Interviewer: This site on the DUF721 domain-containing protein from Cyanophyceae mixes aromatic and aliphatic side chains with charges and exposed backbone. How does a 70-residue minibinder cover the greasy parts while satisfying the polar ones?

The target is: MISEETLAKEFIRVISEYYPKVGEVLDGCYIKVVTSYWGRPPKSLRHIVIYCPEEIISYVETHKQKLTDVAENMGLVQVVFRNASRLLRDPMSKIKQSDPRMWLDLQWVSK

The starting binder is: SDGLYELLNRLETAATGYALIIKLLAREIRQAGGEERADLQREKDRYVRELNITRRQIRATWRDIRRANQ

Predicted complex (target, then binder):
């Protein structure tokens, strides 16, 4: 089974190949693949979360159809957008402890 | 114990997962019949309940965010 991290990297690579200008915009974002389990026996489904700095999130959302088309071609069922700036400004956030890799990546993209 | 926007992020991610599962189950129900359809409907109803609970938590979290910003 391909890892969530590998799928996220592959998604970025494919976007950059087919839609280079969109790929440049994603350089300012943190992309995470999320797996949900359902059914008996358990089946999985995966979707993409794109964490965007507040300054660019509306612009990234204008590319939703292109992002969704590539995601679906890879077996990822949907693309959603989240505000990275709010997460970093949260005074009670525990992301640094619970997911240090994500915290570092959010810090990088929100500069 | 978590920050409010961090909690909101987790809740919205869970709600997205539940909504996608419900959509897949609805599609399978349209193609099924008999006892299989009834089983799928019961499973979908479970996820609808989970989604409803999660959406209430999202609304409560937004109320807390608004209070904190006053």
């Amino acid at each position: 089974m391909i890892s969530e991290e590998t799928l996220a990297k592959e998604f970025i690579r494919v976007i950059s190949e087919y839609y280079p200008k969109v790929g440049e915009v994603l350089d300012g974002c943190y992309i995470k693949v999320v797996t949900s389990y359902w059914g008996r026996p358990p089946k999985s489904l995966r979707h993409i979360v794109i964490y965007c700095p507040e300054e660019i999130i509306s612009y990234v959302e204008t590319h939703k159809q292109k992002l969704t088309d590539v995601a679906e071609n890879m077996g990822l069922v949907q693309v959603v957008f989240r505000n990275a700036s709010r997460l970093l400004r949260d005074p009670m956030s525990k992301i640094k402890q619970s997911d240090p890799r994500m915290w570092l990546d959010l810090q990088w993209v929100s500069k | 114990s978590d920050g409010l926007y961090e909690l909101l992020n987790r809740l919205e991610t869970a709600a997205t997962g539940y909504a996608l599962i419900i959509k897949l189950l609805a599609r399978e129900i349209r193609q099924a019949g008999g006892e299989e359809r009834a089983d799928l409907q019961r499973e979908k109803d479970r996820y609808v309940r989970e989604l409803n609970i999660t959406r209430r938590q999202i609304r409560a979290t937004w109320r807390d965010i608004r209070r904190a910003n006053q």

Designer: It sets one helix along the site, with a second touching the edge. All structures and outcomes here are computed, so every statement about binding is a prediction, not a measurement. Each round mutates the parent, the best binder so far.

Interviewer: What happens with E28→V/E43→I?

Designer: Binder E28 grazes target W38, and E43 hydrogen-bonds to the backbone of target G39. The pair comes out far behind in the prediction, with no reliable placement. Isoleucine's side chain cannot make that bond, though either mutation could be responsible.

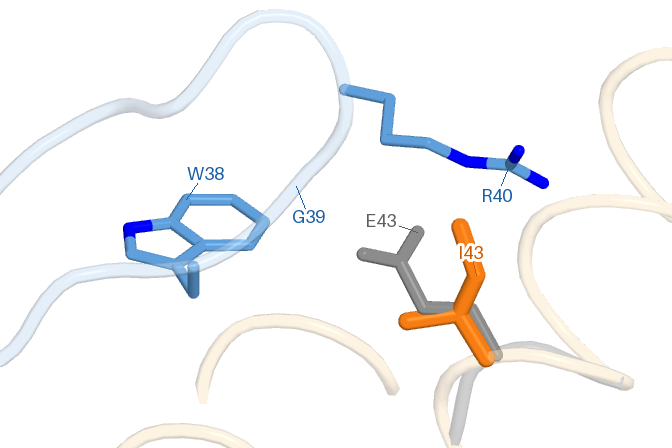
E43→I overlaid near target W38, G39 and R40, with the old side chain gray, the new orange and the target blue. Here and below, any dashes link polar atoms that lie close in one sampled model; the text goes by what most predictions agree on, which may be fewer bonds.

Interviewer: And E6→N alone?

Designer: Binder E6 lies against target K94 and I95, hydrogen-bonding to the K94 backbone and, through its own backbone, to target D90. Predicted affinity is far lower, and the pose is uncertain. Shorter, neutral asparagine may lack the reach or charge this spot needs.

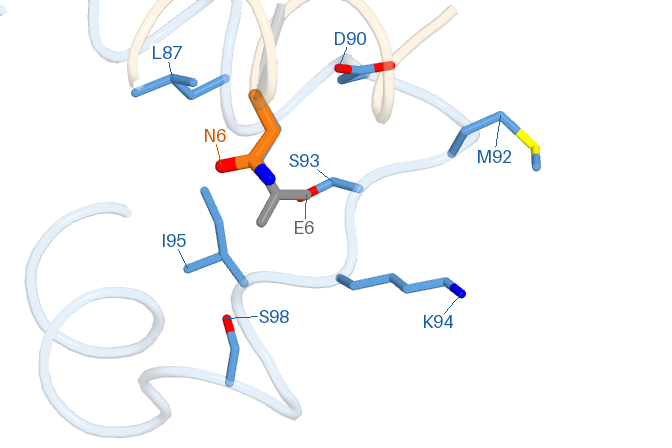
E6→N overlaid near target D90, K94 and I95.

Interviewer: What about E6→M/E43→S?

Designer: Both glutamates bond to target backbone, at K94 and G39 respectively. This variant falls far behind in the prediction. Its contacts are unresolved, but methionine offers length without a carboxylate, and serine may be too short.

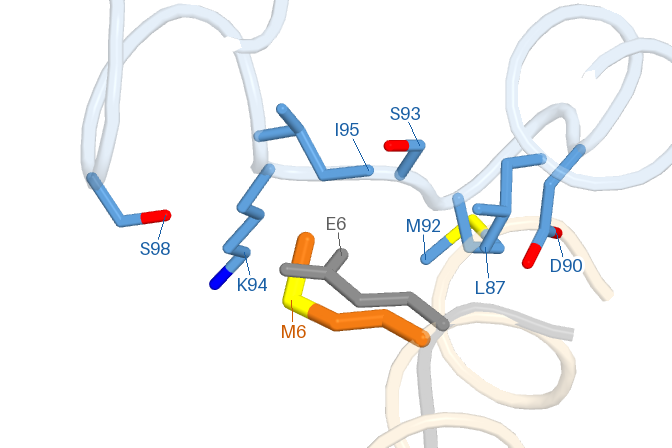
E6→M overlaid near target K94 and I95.

Interviewer: How does Y5→F/R46→G fare?

Designer: Binder Y5 rests against target R86 and D90, while R46 has no lasting contact. Predicted affinity is lower, without a dependable pose. Losing the hydroxyl could matter, or glycine could loosen the second helix.

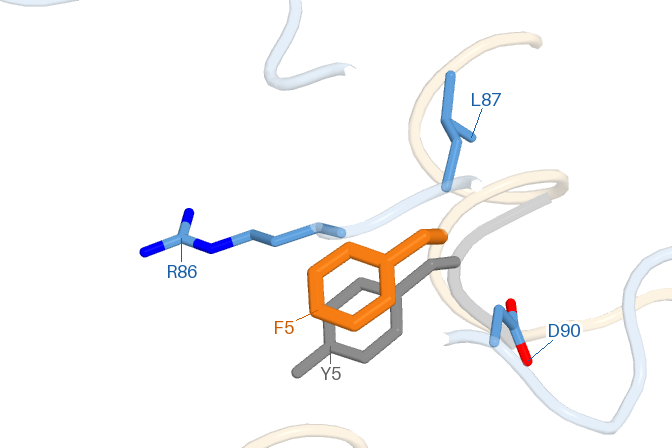
Y5→F beside target R86, L87 and D90.

Interviewer: And E12→D/E43→D?

Designer: Binder E12 forms a salt bridge with target R82, and E43 reaches target G39. The variant comes out behind in the prediction, its placement unclear. Both charges survive on shorter side chains, which suggests that reach matters at one position or both, although aspartate also suits helices less well.

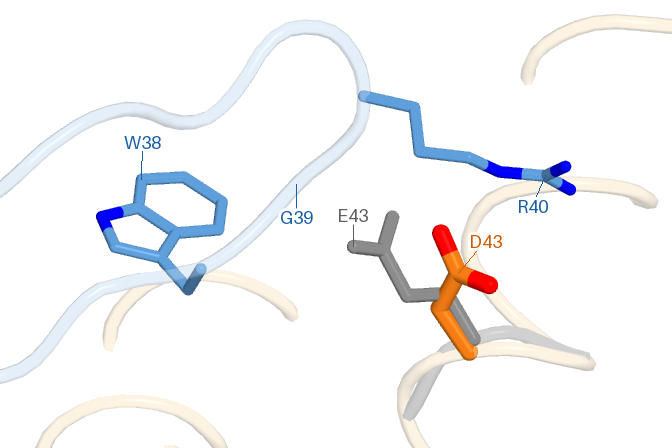
E43→D overlaid near target W38, G39 and R40.

Interviewer: What does E6→A/Q57→R do?

Designer: It replaces the glutamate beside target K94 and I95, plus a glutamine with no regular partner. Predicted affinity is much lower, and no trustworthy pose emerges. Losing the glutamate's hydrogen bond is the likelier cause, though it isn't isolated here.

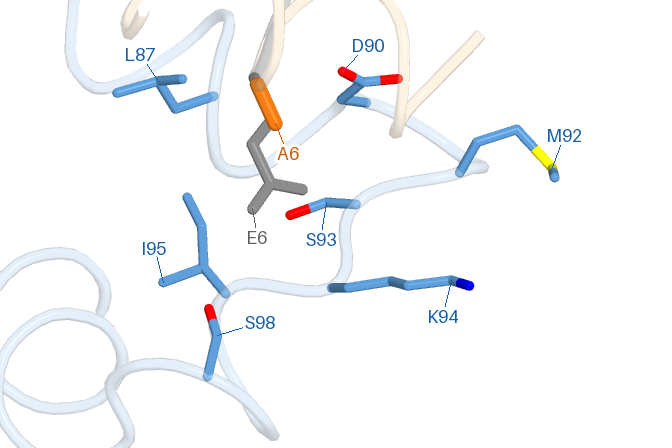
E6→A overlaid near target K94 and I95.

Interviewer: And Y5→E/V48→A?

Designer: The tyrosine lies on target R86 and D90; the valine has no consistent target contact. In the prediction this lands far behind. The geometry is uncertain, but glutamate would remove the ring and bring negative charge near target D90. The alanine may contribute too.

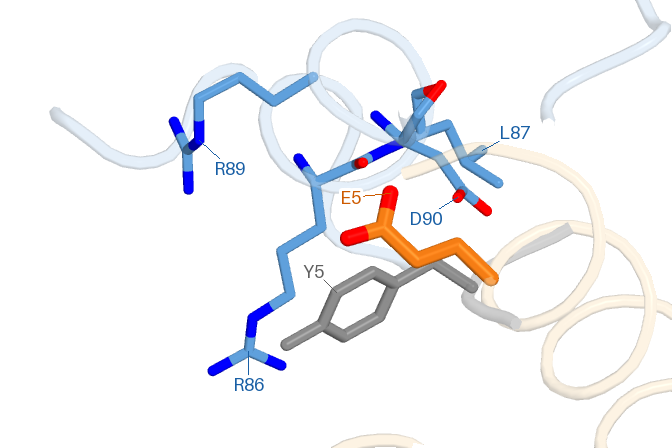
Y5→E overlaid near target R86, R89 and D90.

Interviewer: What about Y5→R by itself?

Designer: That replaces the same ring against target R86 and D90. Predicted affinity is far lower, with no settled pose. Since variants with either charge lose ground, the position probably favors tyrosine's flat packing surface.

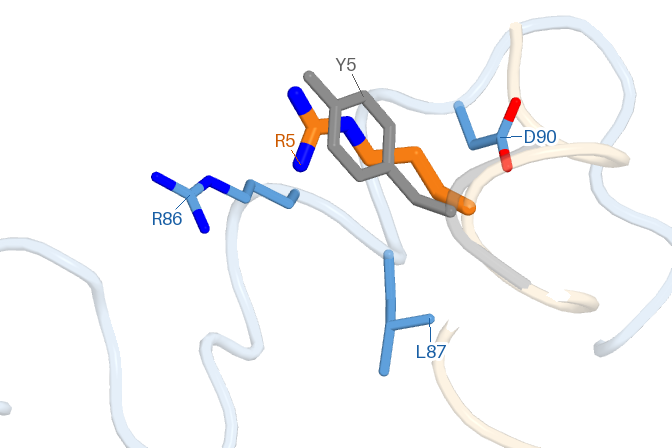
Y5→R overlaid near target R86, L87 and D90.

Interviewer: How about L4→R/L25→K?

Designer: Binder L4 bonds through its backbone to target D90, and L25 leans on target W38. The pair finishes far behind in the prediction and cannot be placed reliably. Lysine may cover tryptophan poorly, but this round cannot separate the mutations.

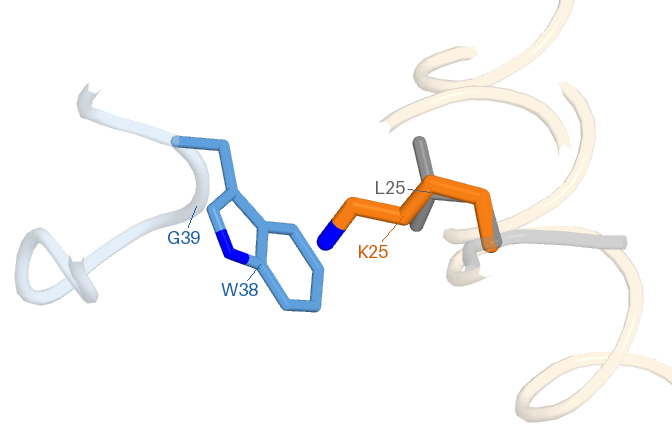
L25→K overlaid near target W38 and G39.

Interviewer: And E6→V?

Designer: The parent's glutamate packs against target K94 and I95 and bonds to the backbone there. With valine, predicted affinity is far lower and the pose unresolved. A small hydrophobic group apparently cannot stand in for that polar contact.

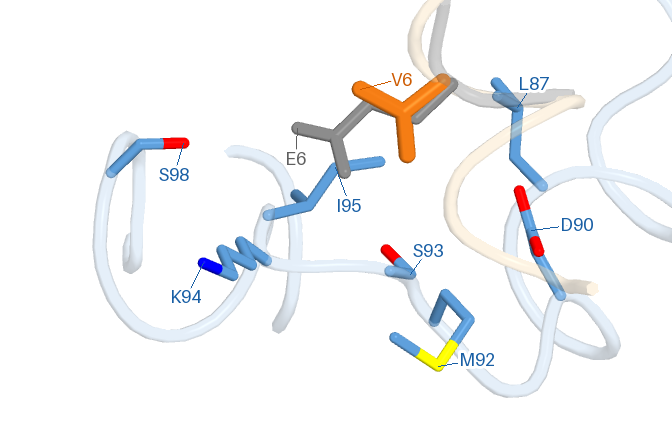
E6→V overlaid near target K94 and I95.

Interviewer: What comes of S1→K/E6→L?

Designer: Binder S1 only brushes target M92 and K94, near the E6 hydrogen bond. This comes out far behind in the prediction, with no clear placement. The lysine's share is unknown, but every replacement of E6 so far fits a need for its carboxylate.

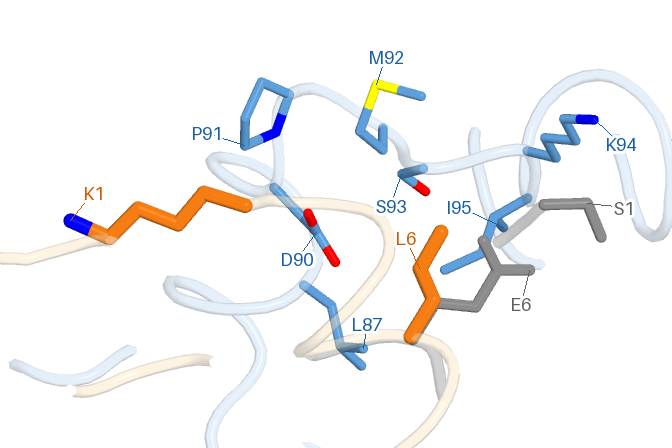
S1→K/E6→L overlaid near target M92, K94 and I95.

Interviewer: And L4→F?

Designer: Binder L4 contributes a backbone hydrogen bond to target D90. Predicted affinity is essentially unchanged, so the parent stays. Phenylalanine keeps that bond, presumably because the side chain takes no part in it.

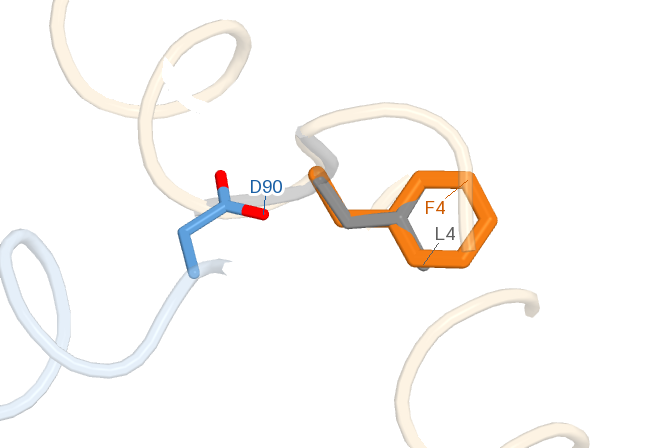
L4→F beside target D90.

Interviewer: What about G3→W/L24→Q?

Designer: Binder G3 pairs backbone to backbone with target M92, and L24 contacts target W38 and L45. The prediction puts this far behind, without a credible pose. Tryptophan could crowd the loop, glutamine could suit the greasy patch poorly, or both.

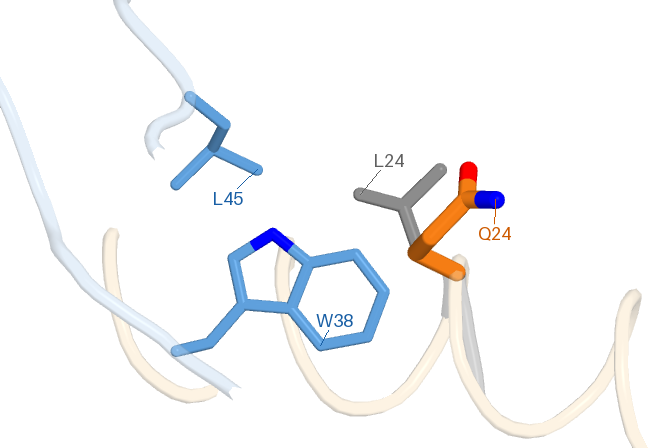
L24→Q overlaid near target W38 and L45.

Interviewer: And D2→A/L24→A?

Designer: Binder D2 skims target M92 and K94, while L24 sits on target W38 and L45. This comes out ahead in the prediction and becomes the parent. A2 still grazes target M92, A24 keeps contact with target W38, and binder E28 gains a salt bridge to target K43. The smaller residue at 24 may let the helix settle differently, though removing the charge at 2 could also help.

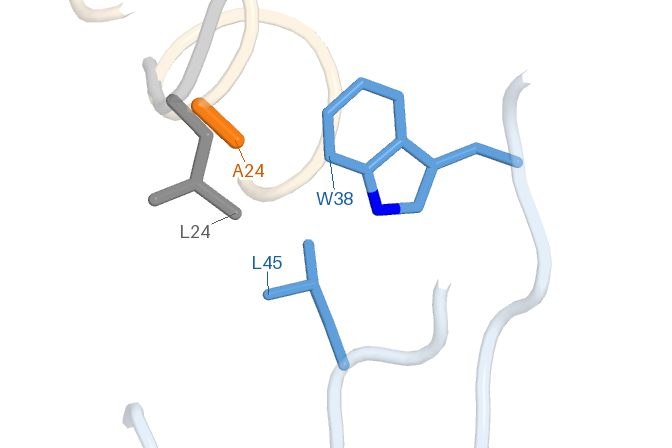
L24→A beside target W38 and L45.

Interviewer: From that parent, what does A2→M/L4→R do?

Designer: Binder A2 lightly touches target M92, and L4 has its backbone bond to target D90. Predicted affinity is higher, and both mutations carry forward. Those contacts stay the same, so they don't explain the gain. Arginine might complement the charge of target D90, and its acceptance here points toward L25→K as the earlier problem, albeit in a different parent.

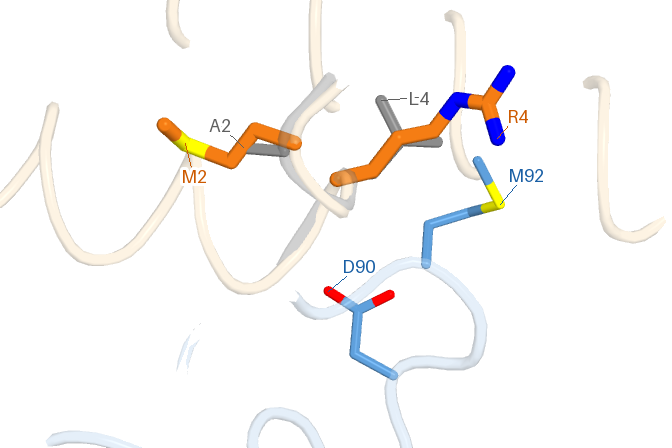
A2→M/L4→R beside target D90 and M92.

Interviewer: And Y47→R?

Designer: In this parent, Y47 makes only glancing contact with target Y37 and W38. Arginine comes out ahead in the prediction and is kept. It hydrogen-bonds to the backbone of target Y37, so a long, flexible donor probably serves better than a loosely placed ring.

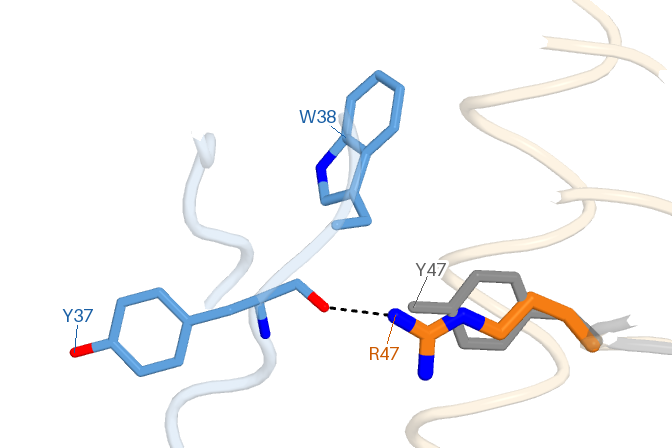
Y47→R beside target Y37 and W38.

Interviewer: What happens with N9→S/E12→R?

Designer: Binder N9 hydrogen-bonds to target Y51 and nestles against it and target L87; E12 pairs with target R82. Predicted affinity is far lower, so the parent stands. The pose is uncertain, but arginine would face a like charge, and serine may fall short of the tyrosine.

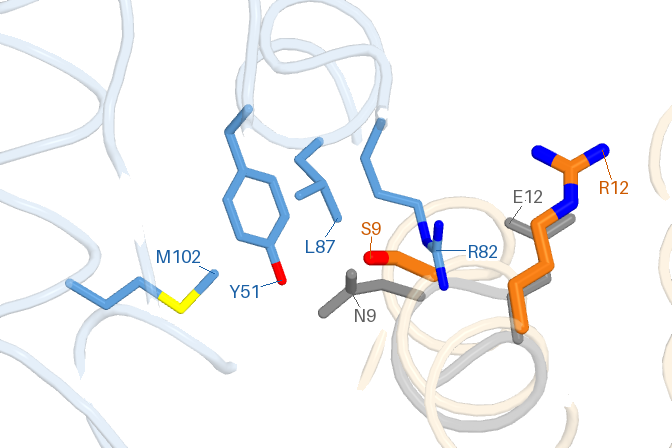
N9→S/E12→R overlaid near target Y51, R82 and L87.

Interviewer: Which design ranks highest overall?

Designer: The one carrying D2→M/L4→R/L24→A/Y47→R relative to the start. Its predicted affinity is far higher than the starting binder's, and its interface is modelled with confidence.

Its sequence is: SMGRYELLNRLETAATGYALIIKALAREIRQAGGEERADLQREKDRRVRELNITRRQIRATWRDIRRANQ

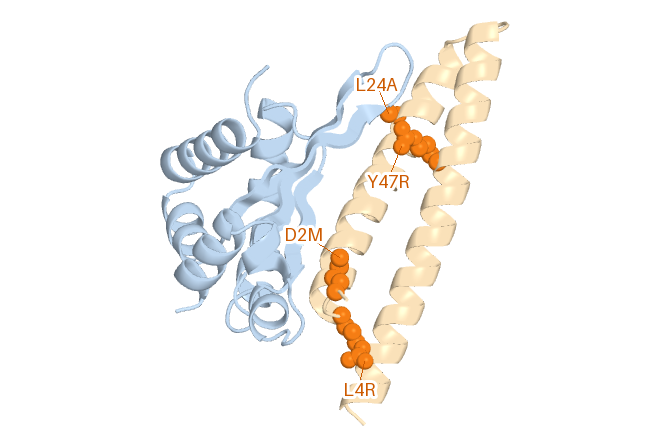
The whole final complex, with the target pale blue, the binder pale orange and side chains that differ from the start as orange spheres.

Interviewer: So what does this target want from a binder?

Designer: The predictions favor backbone hydrogen bonds from binder positions 3 to 6 onto target D90 and M92, with tyrosine at 5 and glutamate at 6. Position 4 is more permissive, accepting leucine, phenylalanine or arginine. Further along, the best design keeps N9 for target Y51 and E12 for target R82, while binder T13, T16 and L20 cover the target's strands, untested by mutation.

Around target W38, the favored arrangement is a nonpolar face of binder I21, A24 and L25. Polar contacts border it: binder E28 pairs with target K43, and binder E43 and R47 bond to the target backbone at G39 and Y37.

The predictions argue most directly against replacing binder E6 or putting a charge at 5. From paired mutations, and so less certainly, they also disfavor bulk at 3, serine at 9, polar residues at 24 or 25, and shortening or removing the acids at 12 and 43.